A minibinder against xylanase Y

The starting design is a helical minibinder of 75 residues that lays its second helix across the strands of its target, a domain of endo-1,4-beta-xylanase Y from Acetivibrio thermocellus. All structures and binding effects described here are computed predictions, not measurements.

Target sequence: MEEPDANGYYYHDTFEGSVGQWTAAGPAEVLLSGRTAYKGSESLLVRNRTAAWNGAQRALNPRTFVPGNTYCFSVVASFIEGASSTTFCMKLQYVDGSGTQRYDTIDMKTVGPNQWVHLYNPQYRIPSDATDMYVYVETADDTINFYIDEAIGAVAGTVIEGLEHHHHHH

Starting binder sequence: MSDRLRALAGDGDPDEFFRALAIMAAGDFNRSTGADVDFDHPTQADLDEFEDFVERIDGVPLPEAARAFFEERLP

Predicted structure:
Amino acid sequence: MEEPDANGYYYHDTFEGSVGQWTAAGPAEVLLSGRTAYKGSESLLVRNRTAAWNGAQRALNPRTFVPGNTYCFSVVASFIEGASSTTFCMKLQYVDGSGTQRYDTIDMKTVGPNQWVHLYNPQYRIPSDATDMYVYVETADDTINFYIDEAIGAVAGTVIEGLEHHHHHH
Amino acid sequence: MSDRLRALAGDGDPDEFFRALAIMAAGDFNRSTGADVDFDHPTQADLDEFEDFVERIDGVPLPEAARAFFEERLP
């Protein structure tokens, strides 16, 4: 059973030197990139996508993220090129009580290129029958690479400041 | 699609938002059911099954704009 840190965070993936527990969803690839970052010098790049659902995912430990309880989830996302806009979605992927694979939206926002958007839900209730849980990020445009940074899972109601547009520095 | 998703459209371009919603929901359907439908070239039966899935799972019908997006791809 994992305790939150002083900020209320159960995890805080900064992608500085590590992808953490993040893996590819489907036949995409996830890796560290220094091309752009919301904070620090590196973010997680998702590339080689061939479908909208090809994204990045992180397993949630059910002893920490207890089904039926409420938590805060936060991540920032961006893309550089290849489209005039795209819609990012942070979701809970899980298996329900009937054994069906489910995908529930935590937050969803549309953004143009070279901007970071904050996907954030401070009061997301995990379905009580959920198993095999992942938080994951996808984007509707299946032809572009995208980046995530500052991925956080936290106690419910945690305030995370990140509602600003950042221009890419590179 | 949940009412939460419809509320998230807010001030953004509604057509683009509902297109994205439709695309993501189609991916969810294929992954949840294993149907492997080609939503670039669907049949009416494919879309009927997809709409039934969305209503059964979410408890609300697919938004009209999202439904229209796929109906434009029927032969």
């Amino acid at each position: 059973m994992e305790e939150p840190d002083a900020n209320g965070y159960y995890y805080h993936d900064t992608f500085e030197g590590s992808v953490g527990q993040w893996t590819a969803a489907g036949p995409a690839e996830v890796l560290l990139s220094g091309r752009t970052a919301y904070k620090g010098s590196e973010s997680l790049l998702v590339r080689n996508r061939t479908a909208a659902w090809n994204g990045a995912q992180r397993a949630l430990n059910p002893r920490t993220f207890v089904p039926g309880n409420t938590y805060c989830f936060s991540v920032v996302a961006s893309f550089i090129e290849g489209a005039s806009s795209t819609t990012f979605c942070m979701k809970l992927q899980y298996v329900d009580g009937s054994g069906t694979q489910r995908y529930d939206t935590i937050d969803m926002k549309t953004v143009g290129p070279n901007q970071w958007v904050h996907l954030y839900n401070p009061q997301y209730r995990i379905p009580s029958d959920a198993t095999d849980m992942y938080v994951y990020v996808e984007t509707a445009d299946d032809t572009i690479n995208f980046y995530i940074d500052e991925a956080i899972g936290a106690v419910a109601g945690t305030v995370i400041e990140g509602l600003e547009h950042h221009h890419h520095h590179h | 699609m949940s009412d939460r998703l419809r509320a998230l459209a807010g001030d953004g371009d509604p057509d683009e938002f509902f297109r994205a919603l439709a695309i993501m929901a189609a991916g969810d359907f294929n992954r949840s059911t294993g149907a492997d439908v080609d939503f670039d070239h669907p049949t009416q039966a494919d879309l009927d099954e997809f709409e039934d899935f969305v209503e059964r799972i979410d408890g609300v019908p697919l938004p009209e704009a999202a439904r229209a997006f796929f109906e434009e791809r029927l032969p």

The binder's Met24 rests on the target's Cys89, Met108, Glu138 and Ala140, while its Leu8, Phe17 and Leu21 gather around target Met108. Further along helix 2, Asp28 forms a salt bridge with target Lys91, and Arg31 lies against target Trp53 and Tyr103. Every mutation is in the binder, and each mutant is made from and compared with the baseline, the best design so far.

Problem: What is the effect of p.Arg6Ala + p.Glu64Asp + p.Phe69Lys on binding?

Solution: Predicted binding suffers greatly, and the mutant has no reliable placement. Arg6 in helix 1 and Glu64 and Phe69 in helix 4 have no lasting hold on the target, so contacts do not explain the loss. An effect on the binder's own fold is possible.

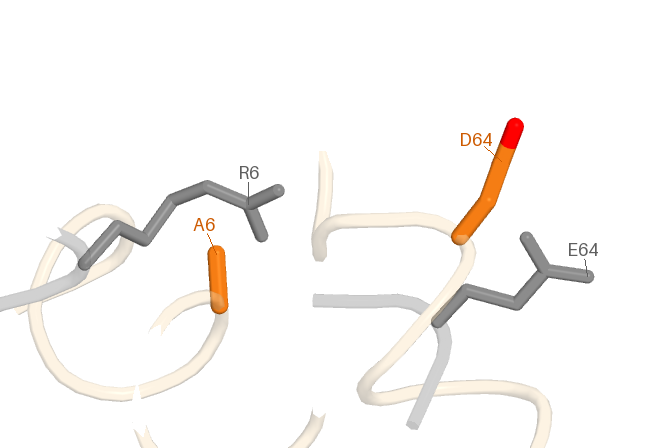
p.Arg6Ala and p.Glu64Asp overlaid on the earlier pose, with old side chains gray, new ones orange and target residues blue, though none is near enough to appear here. Dashes in these pictures mark polar contacts in a single prediction; the text counts only contacts that most of the models share.

Problem: Could p.Leu5Ile + p.Phe17Tyr + p.Met24Tyr boost affinity for the target?

Solution: No, predicted binding falls sharply, with no convincing pose. Leu5 makes no stable target contact, but Phe17 and Met24 both lean on target Met108. The tyrosines bring hydroxyls to a largely nonpolar patch, where burying them may be costly.

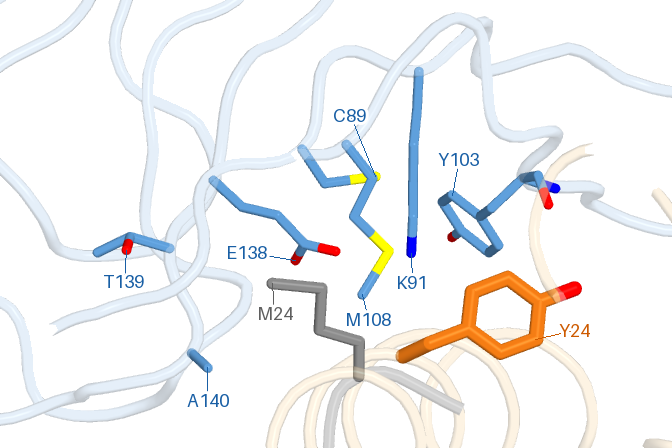
p.Met24Tyr overlaid on the earlier pose, near the target's Cys89, Met108, Glu138 and Ala140.

Problem: I need a binder at least as good as the baseline. Does p.Arg4Tyr + p.Arg31Val + p.Ser32Thr clear that bar?

Solution: No, it is predicted to fall far short, and its position is uncertain. In the baseline, Arg4 and Arg31 form salt bridges with target Asp104 and Glu138 respectively, and Ser32 hydrogen-bonds to the backbone of target Gln101. Threonine keeps a hydroxyl, but neither tyrosine nor valine can replace a positive charge.

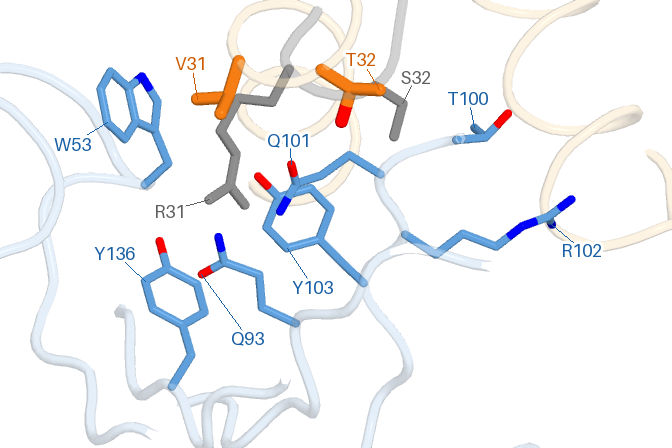
p.Arg31Val and p.Ser32Thr near the target's Trp53, Gln101 and Tyr103.

Problem: Is there any binding penalty from p.Gly12Ala + p.Met24Phe?

Solution: None; the prediction is a bonus. Phe24 keeps the partners of Met24 and also reaches target Thr87 and Thr139, while the binder's Ile23 now meets target Ala140. In the loop, Ala12 grazes target Thr110, where glycine had no stable contact. A broad, rigid ring probably covers this patch better than methionine, though the mutations are not tested separately. This mutant becomes the baseline.

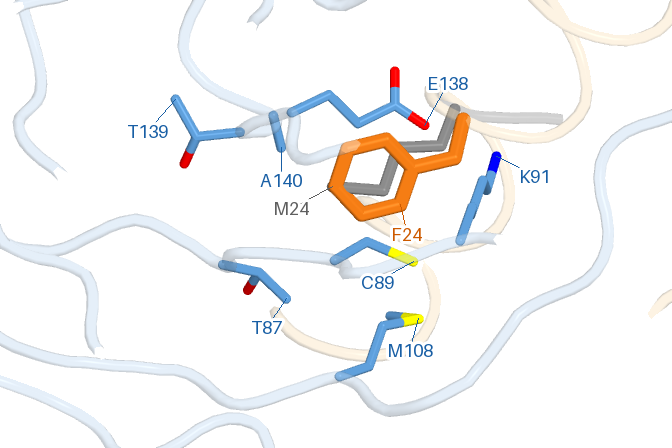
p.Met24Phe among the target's Thr87, Cys89, Met108, Glu138, Thr139 and Ala140.

Problem: Is binding lower or higher after p.Glu16Asn + p.Arg31Lys + p.Ser32Lys?

Solution: Much lower in the prediction, which settles on no dependable pose. In the baseline, Glu16 hydrogen-bonds to target Ser85, Arg31 to target Tyr136 and Ser32 to the target backbone. Lysine keeps the charge at 31 but lacks the flat guanidinium group that suits aromatic neighbours, and a second lysine adds positive charge not far from target Lys91. Either could contribute, as could the shorter Asn16.

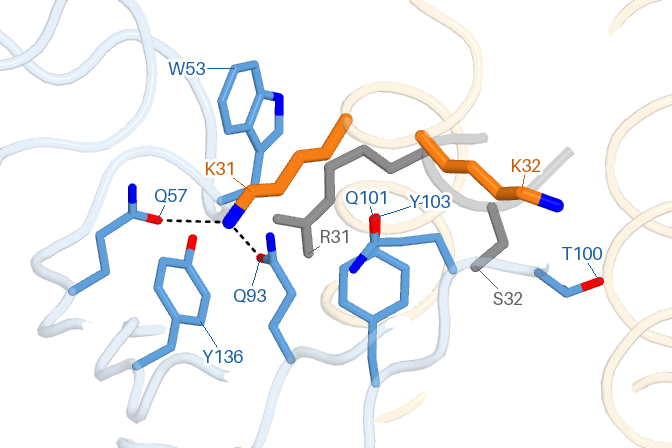
p.Arg31Lys and p.Ser32Lys near the target's Trp53, Gln101, Tyr103 and Tyr136.

Problem: How does p.Ile23Leu + p.Phe24Tyr affect binding?

Solution: Computed binding suffers badly, and the binder cannot be placed with confidence. Both baseline residues touch target Ala140, with Phe24 at the centre of the interface. Even a shifted branch and an added hydroxyl may disturb a close fit, though the blame cannot be divided.

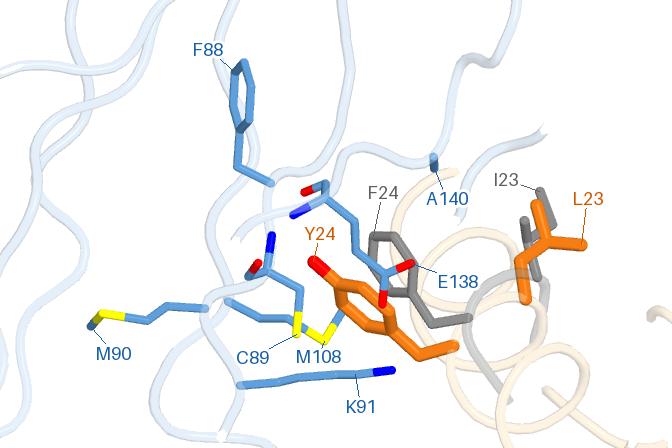
p.Phe24Tyr and p.Ile23Leu overlaid on the earlier pose, near the target's Cys89, Met108, Glu138 and Ala140.

Problem: Could p.Ala12Ser + p.Glu16Ser + p.Phe24Asn strengthen binding?

Solution: No, it is expected to weaken binding greatly, and no trustworthy pose emerges. Small, polar asparagine is a poor substitute for the ring covering target Cys89 and Met108. Ser16 may also be too short to reach target Ser85, while Ala12 has only a faint contact to lose.

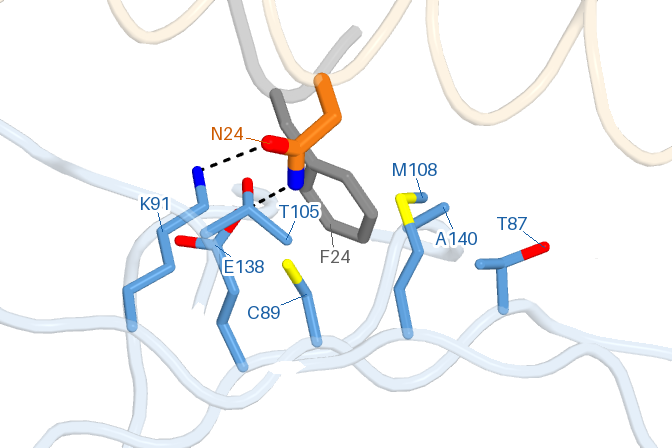
p.Phe24Asn near the target's Thr87, Cys89, Met108 and Ala140.

Problem: Does p.Ile23Leu + p.Arg31Glu at least match the baseline?

Solution: No, it falls well short in the prediction, without a settled pose. Glutamate at 31 would ease the repulsion from target Lys91, but it puts a negative charge near target Glu138 and gives up arginine's fit against target Trp53 and Tyr103. Leu23, replacing the isoleucine on target Ala140, may share responsibility.

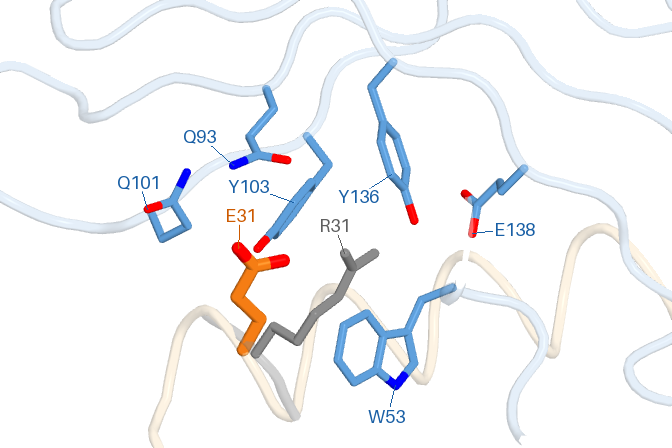
p.Arg31Glu overlaid on the earlier pose, near the target's Trp53, Tyr103, Tyr136 and Glu138.

Problem: Does p.Arg56Glu + p.Ile57Val carry a binding penalty?

Solution: No, it brings a predicted gain. Both positions lie in helix 3, where neither residue at 56 holds the target and Val57 touches target Arg102 more lightly than isoleucine does. These contacts do not account for the gain, although a more negative helix may suit the nearby target arginine. The baseline takes on both mutations.

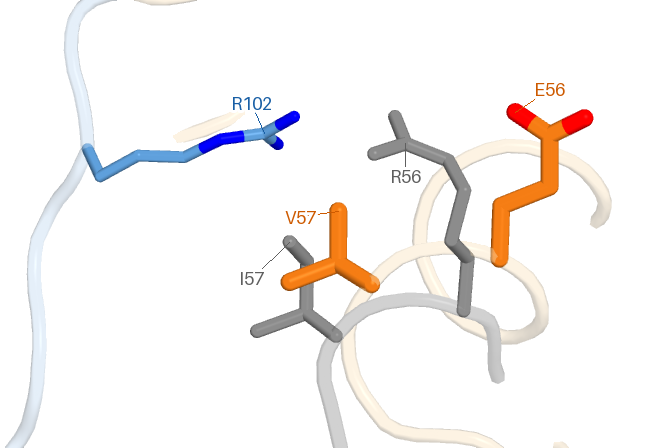
p.Ile57Val and p.Arg56Glu with the target's Arg102.

Problem: Does binding go down or up with p.Asp3Glu + p.Phe53Tyr?

Solution: Neither; predicted binding is essentially the same. Position 3 in helix 1 stays acidic and makes no lasting target contact, and either ring at 53 in helix 3 only brushes target Arg102. These peripheral sites seem to tolerate conservative changes. The baseline stays as it is.

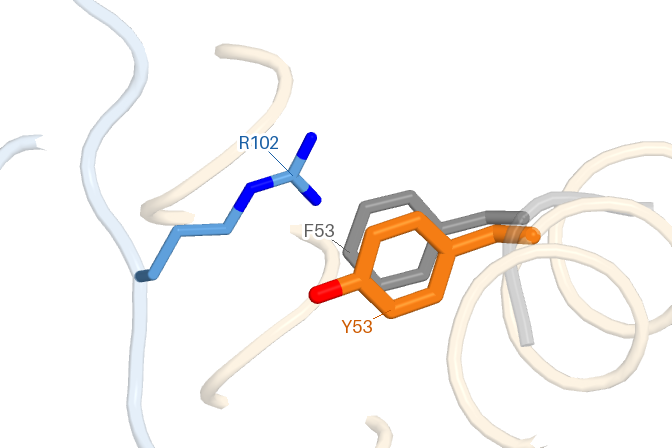
p.Phe53Tyr beside the target's Arg102.

Problem: What does p.Glu16Asp + p.Asp28Ile + p.Arg31Glu do to binding?

Solution: Predicted binding suffers heavily, with no credible placement. Isoleucine cannot keep the salt bridge from Asp28 to target Lys91, although it removes a like charge near target Glu138. Glu31 again reverses the charge beside the target's aromatic rings, and Asp16 has less reach toward target Ser85.

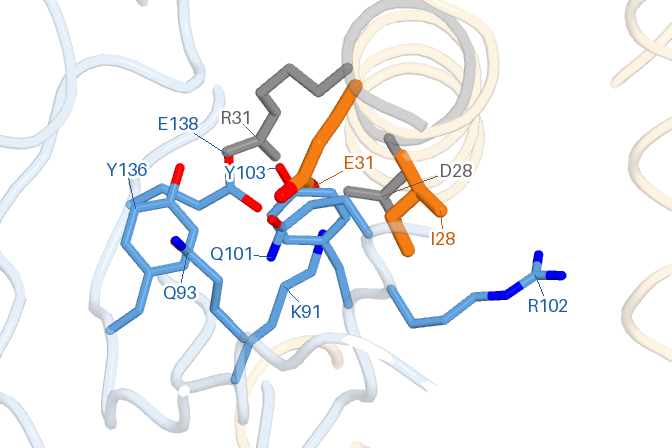
p.Arg31Glu and p.Asp28Ile overlaid on the earlier pose, near the target's Lys91, Tyr103, Tyr136 and Glu138.

Problem: Could p.Ala26Leu + p.Glu55Arg + p.Phe69Gln raise affinity?

Solution: Yes, it is predicted to do so. These sites, in helices 2, 3 and 4, have no stable target contact before or after. Elsewhere, Arg4 gains a hydrogen bond to the backbone of target Thr105, Leu8 reaches target Asp107, and Arg31 bonds to target Gln93 and no longer crowds target Lys91. The mutations may act indirectly by changing how the helices sit. This mutant is the new baseline.

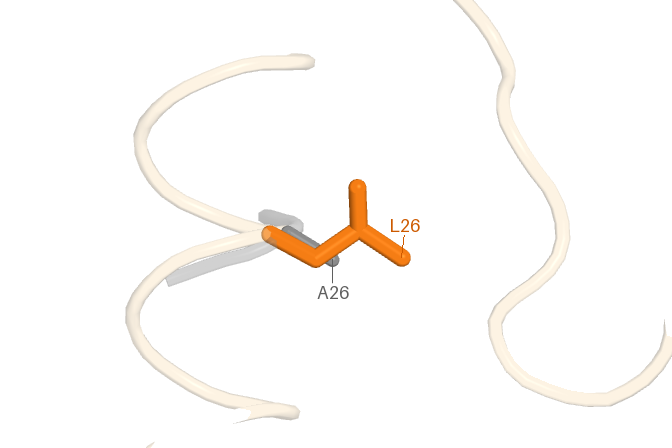
p.Ala26Leu, with no target residue near enough to be shown.

Problem: Is p.Phe24Tyr + p.Asp58Tyr at least as good as the baseline?

Solution: No, it is predicted to be far worse. Tyr24 keeps the ring's packing and adds hydrogen bonds to the backbone of target Thr87 and Ala140. However, Tyr58 in helix 3 trades the salt bridge with target Arg102 for a glancing touch on target Tyr103, and Arg31 loses its hydrogen bond to that tyrosine. The lost salt bridge is a plausible cause, but Tyr24 is also suspect, since the earlier mutants carrying it fare poorly too.

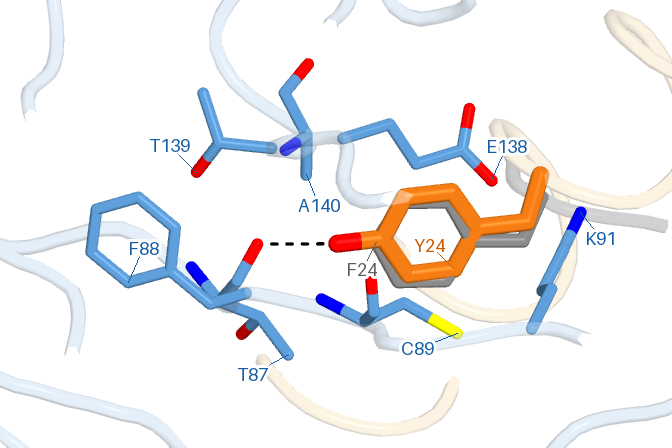
p.Phe24Tyr among the target's Thr87, Cys89, Glu138, Thr139 and Ala140.

Problem: Any binding penalty from p.Leu8Ile + p.Leu21Ile + p.Ile23Asp?

Solution: Yes, a large predicted penalty, and the pose becomes unreliable. Both leucines rest on target Met108, and isoleucine, which branches nearer the backbone, may fit there less well and favor a helix less. Asp23 also puts a charge where a nonpolar side chain meets target Ala140.

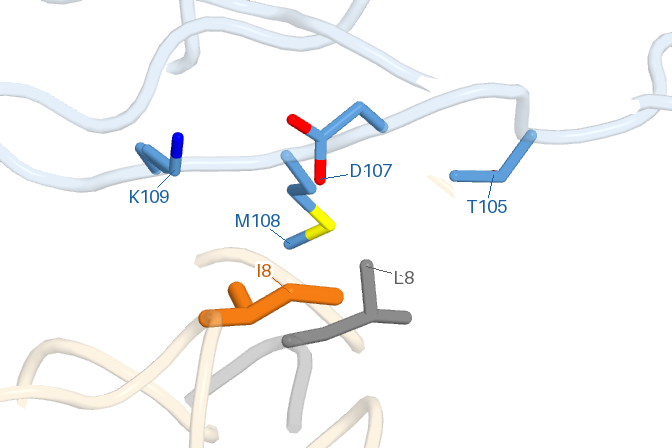
p.Leu8Ile near the target's Thr105, Asp107, Met108 and Lys109.

Problem: Is binding weaker or stronger after p.Phe24Val + p.Arg31Leu?

Solution: Far weaker by prediction, with no well-defined pose. Valine is probably too small to span the patch under Phe24. Leucine could lie against aromatic rings, but cannot make the hydrogen bonds of Arg31 to target Gln93, Tyr103 and Tyr136.

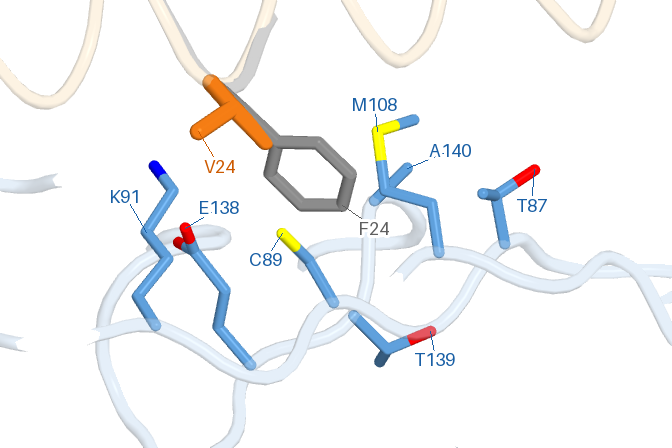
p.Phe24Val overlaid on the earlier pose, near the target's Thr87, Cys89, Met108 and Ala140.

Problem: What effect does p.Leu8Arg + p.Ala20Leu have on binding?

Solution: Modelled binding suffers greatly. Arg8 loses leucine's hold on target Asp107 and Met108, while Leu20 still meets target Thr87. Arg4, Glu16 and Phe17 lose their grip on target Thr105, Ser85 and Met108 respectively, and new hydrogen bonds from Arg31 to target Gln57 and Ser32 to target Tyr103 do not compensate. The charge at 8 or the bulk at 20 may lift this end of the binder.

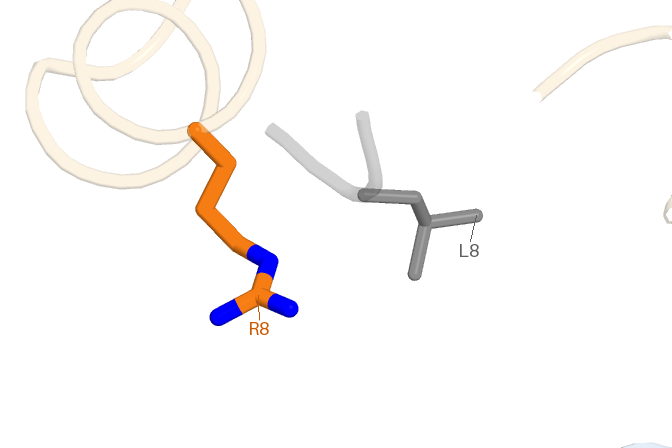
p.Leu8Arg, with the old binder overlaid on the new pose and no target residue near enough to be shown.

Problem: Could p.Ile23Tyr + p.Phe24Trp improve affinity?

Solution: No, predicted binding drops severely, and the placement is doubtful. Both side chains grow where the baseline already sits against target Ala140. The larger rings may keep helix 2 from lying close to the strands.

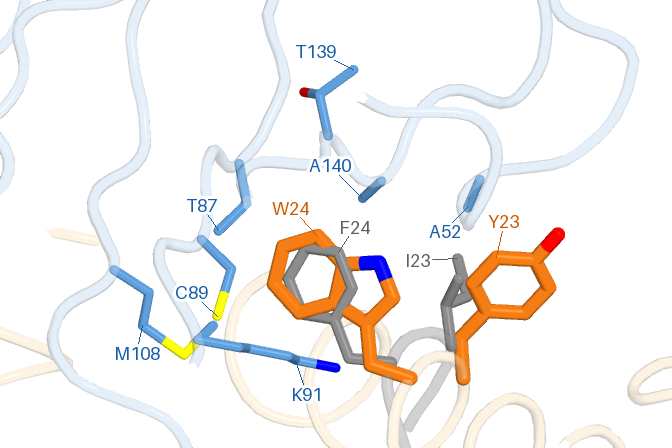
p.Phe24Trp and p.Ile23Tyr near the target's Ala52, Thr87, Cys89, Met108 and Ala140.

Problem: Does p.Ala12Gly + p.Leu21Thr measure up to the baseline?

Solution: No, its predicted binding falls far below it. Gly12 grazes target Thr110 much as alanine does, but Thr21 keeps only a faint contact with target Met108. Leu8 also loses target Asp107 and Met108, and Arg4 its backbone hydrogen bond. The smaller, polar threonine probably loosens the cluster around the methionine, though a more flexible loop may contribute.

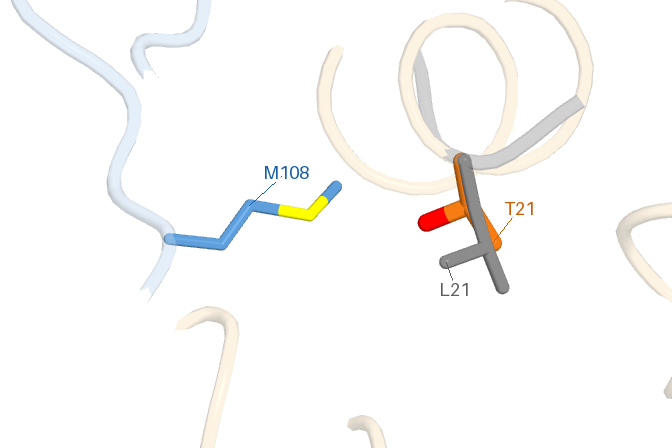
p.Leu21Thr beside the target's Met108.

The best design overall carries p.Gly12Ala + p.Met24Phe + p.Ala26Leu + p.Glu55Arg + p.Arg56Glu + p.Ile57Val + p.Phe69Gln. It is predicted to bind far better than the starting design, with a confidently modelled interface.

Final binder sequence: MSDRLRALAGDADPDEFFRALAIFALGDFNRSTGADVDFDHPTQADLDEFEDFVREVDGVPLPEAARAQFEERLP

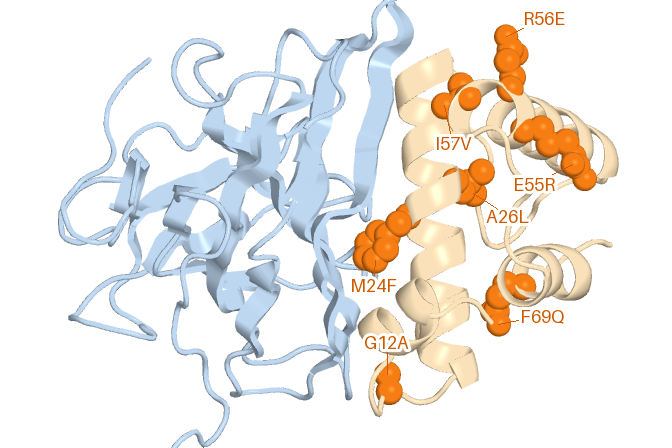
The final complex, with the target pale blue, the binder pale orange and side chains that differ from the start as orange spheres.

The predictions favor a closely fitted nonpolar centre. Binder Phe24 covers the patch around target Thr87, Cys89, Met108 and Ala140, with Ala20 and Ile23 beside it, while Leu8, Phe17 and Leu21 surround target Met108. Around this centre they favor polar partners: Asp28 for target Lys91, Asp58 for target Arg102, and Arg31 lying on target Trp53 and Tyr103 while hydrogen-bonding to target Gln93, Tyr103 and Tyr136. Binder Glu16 bonds to target Ser85, and Arg4, Ser32 and Val57 add hydrogen bonds that involve backbone atoms.

Because the mutations come in groups, the lesson for any single position is an inference. Still, the predictions argue against replacing Arg31, putting Tyr, Trp, Val or Asn at 24, bringing polar or charged side chains into the nonpolar cluster, and removing the acids at 28 and 58. Positions with little or no target contact offer more room for predicted gains, although changes there can also be costly.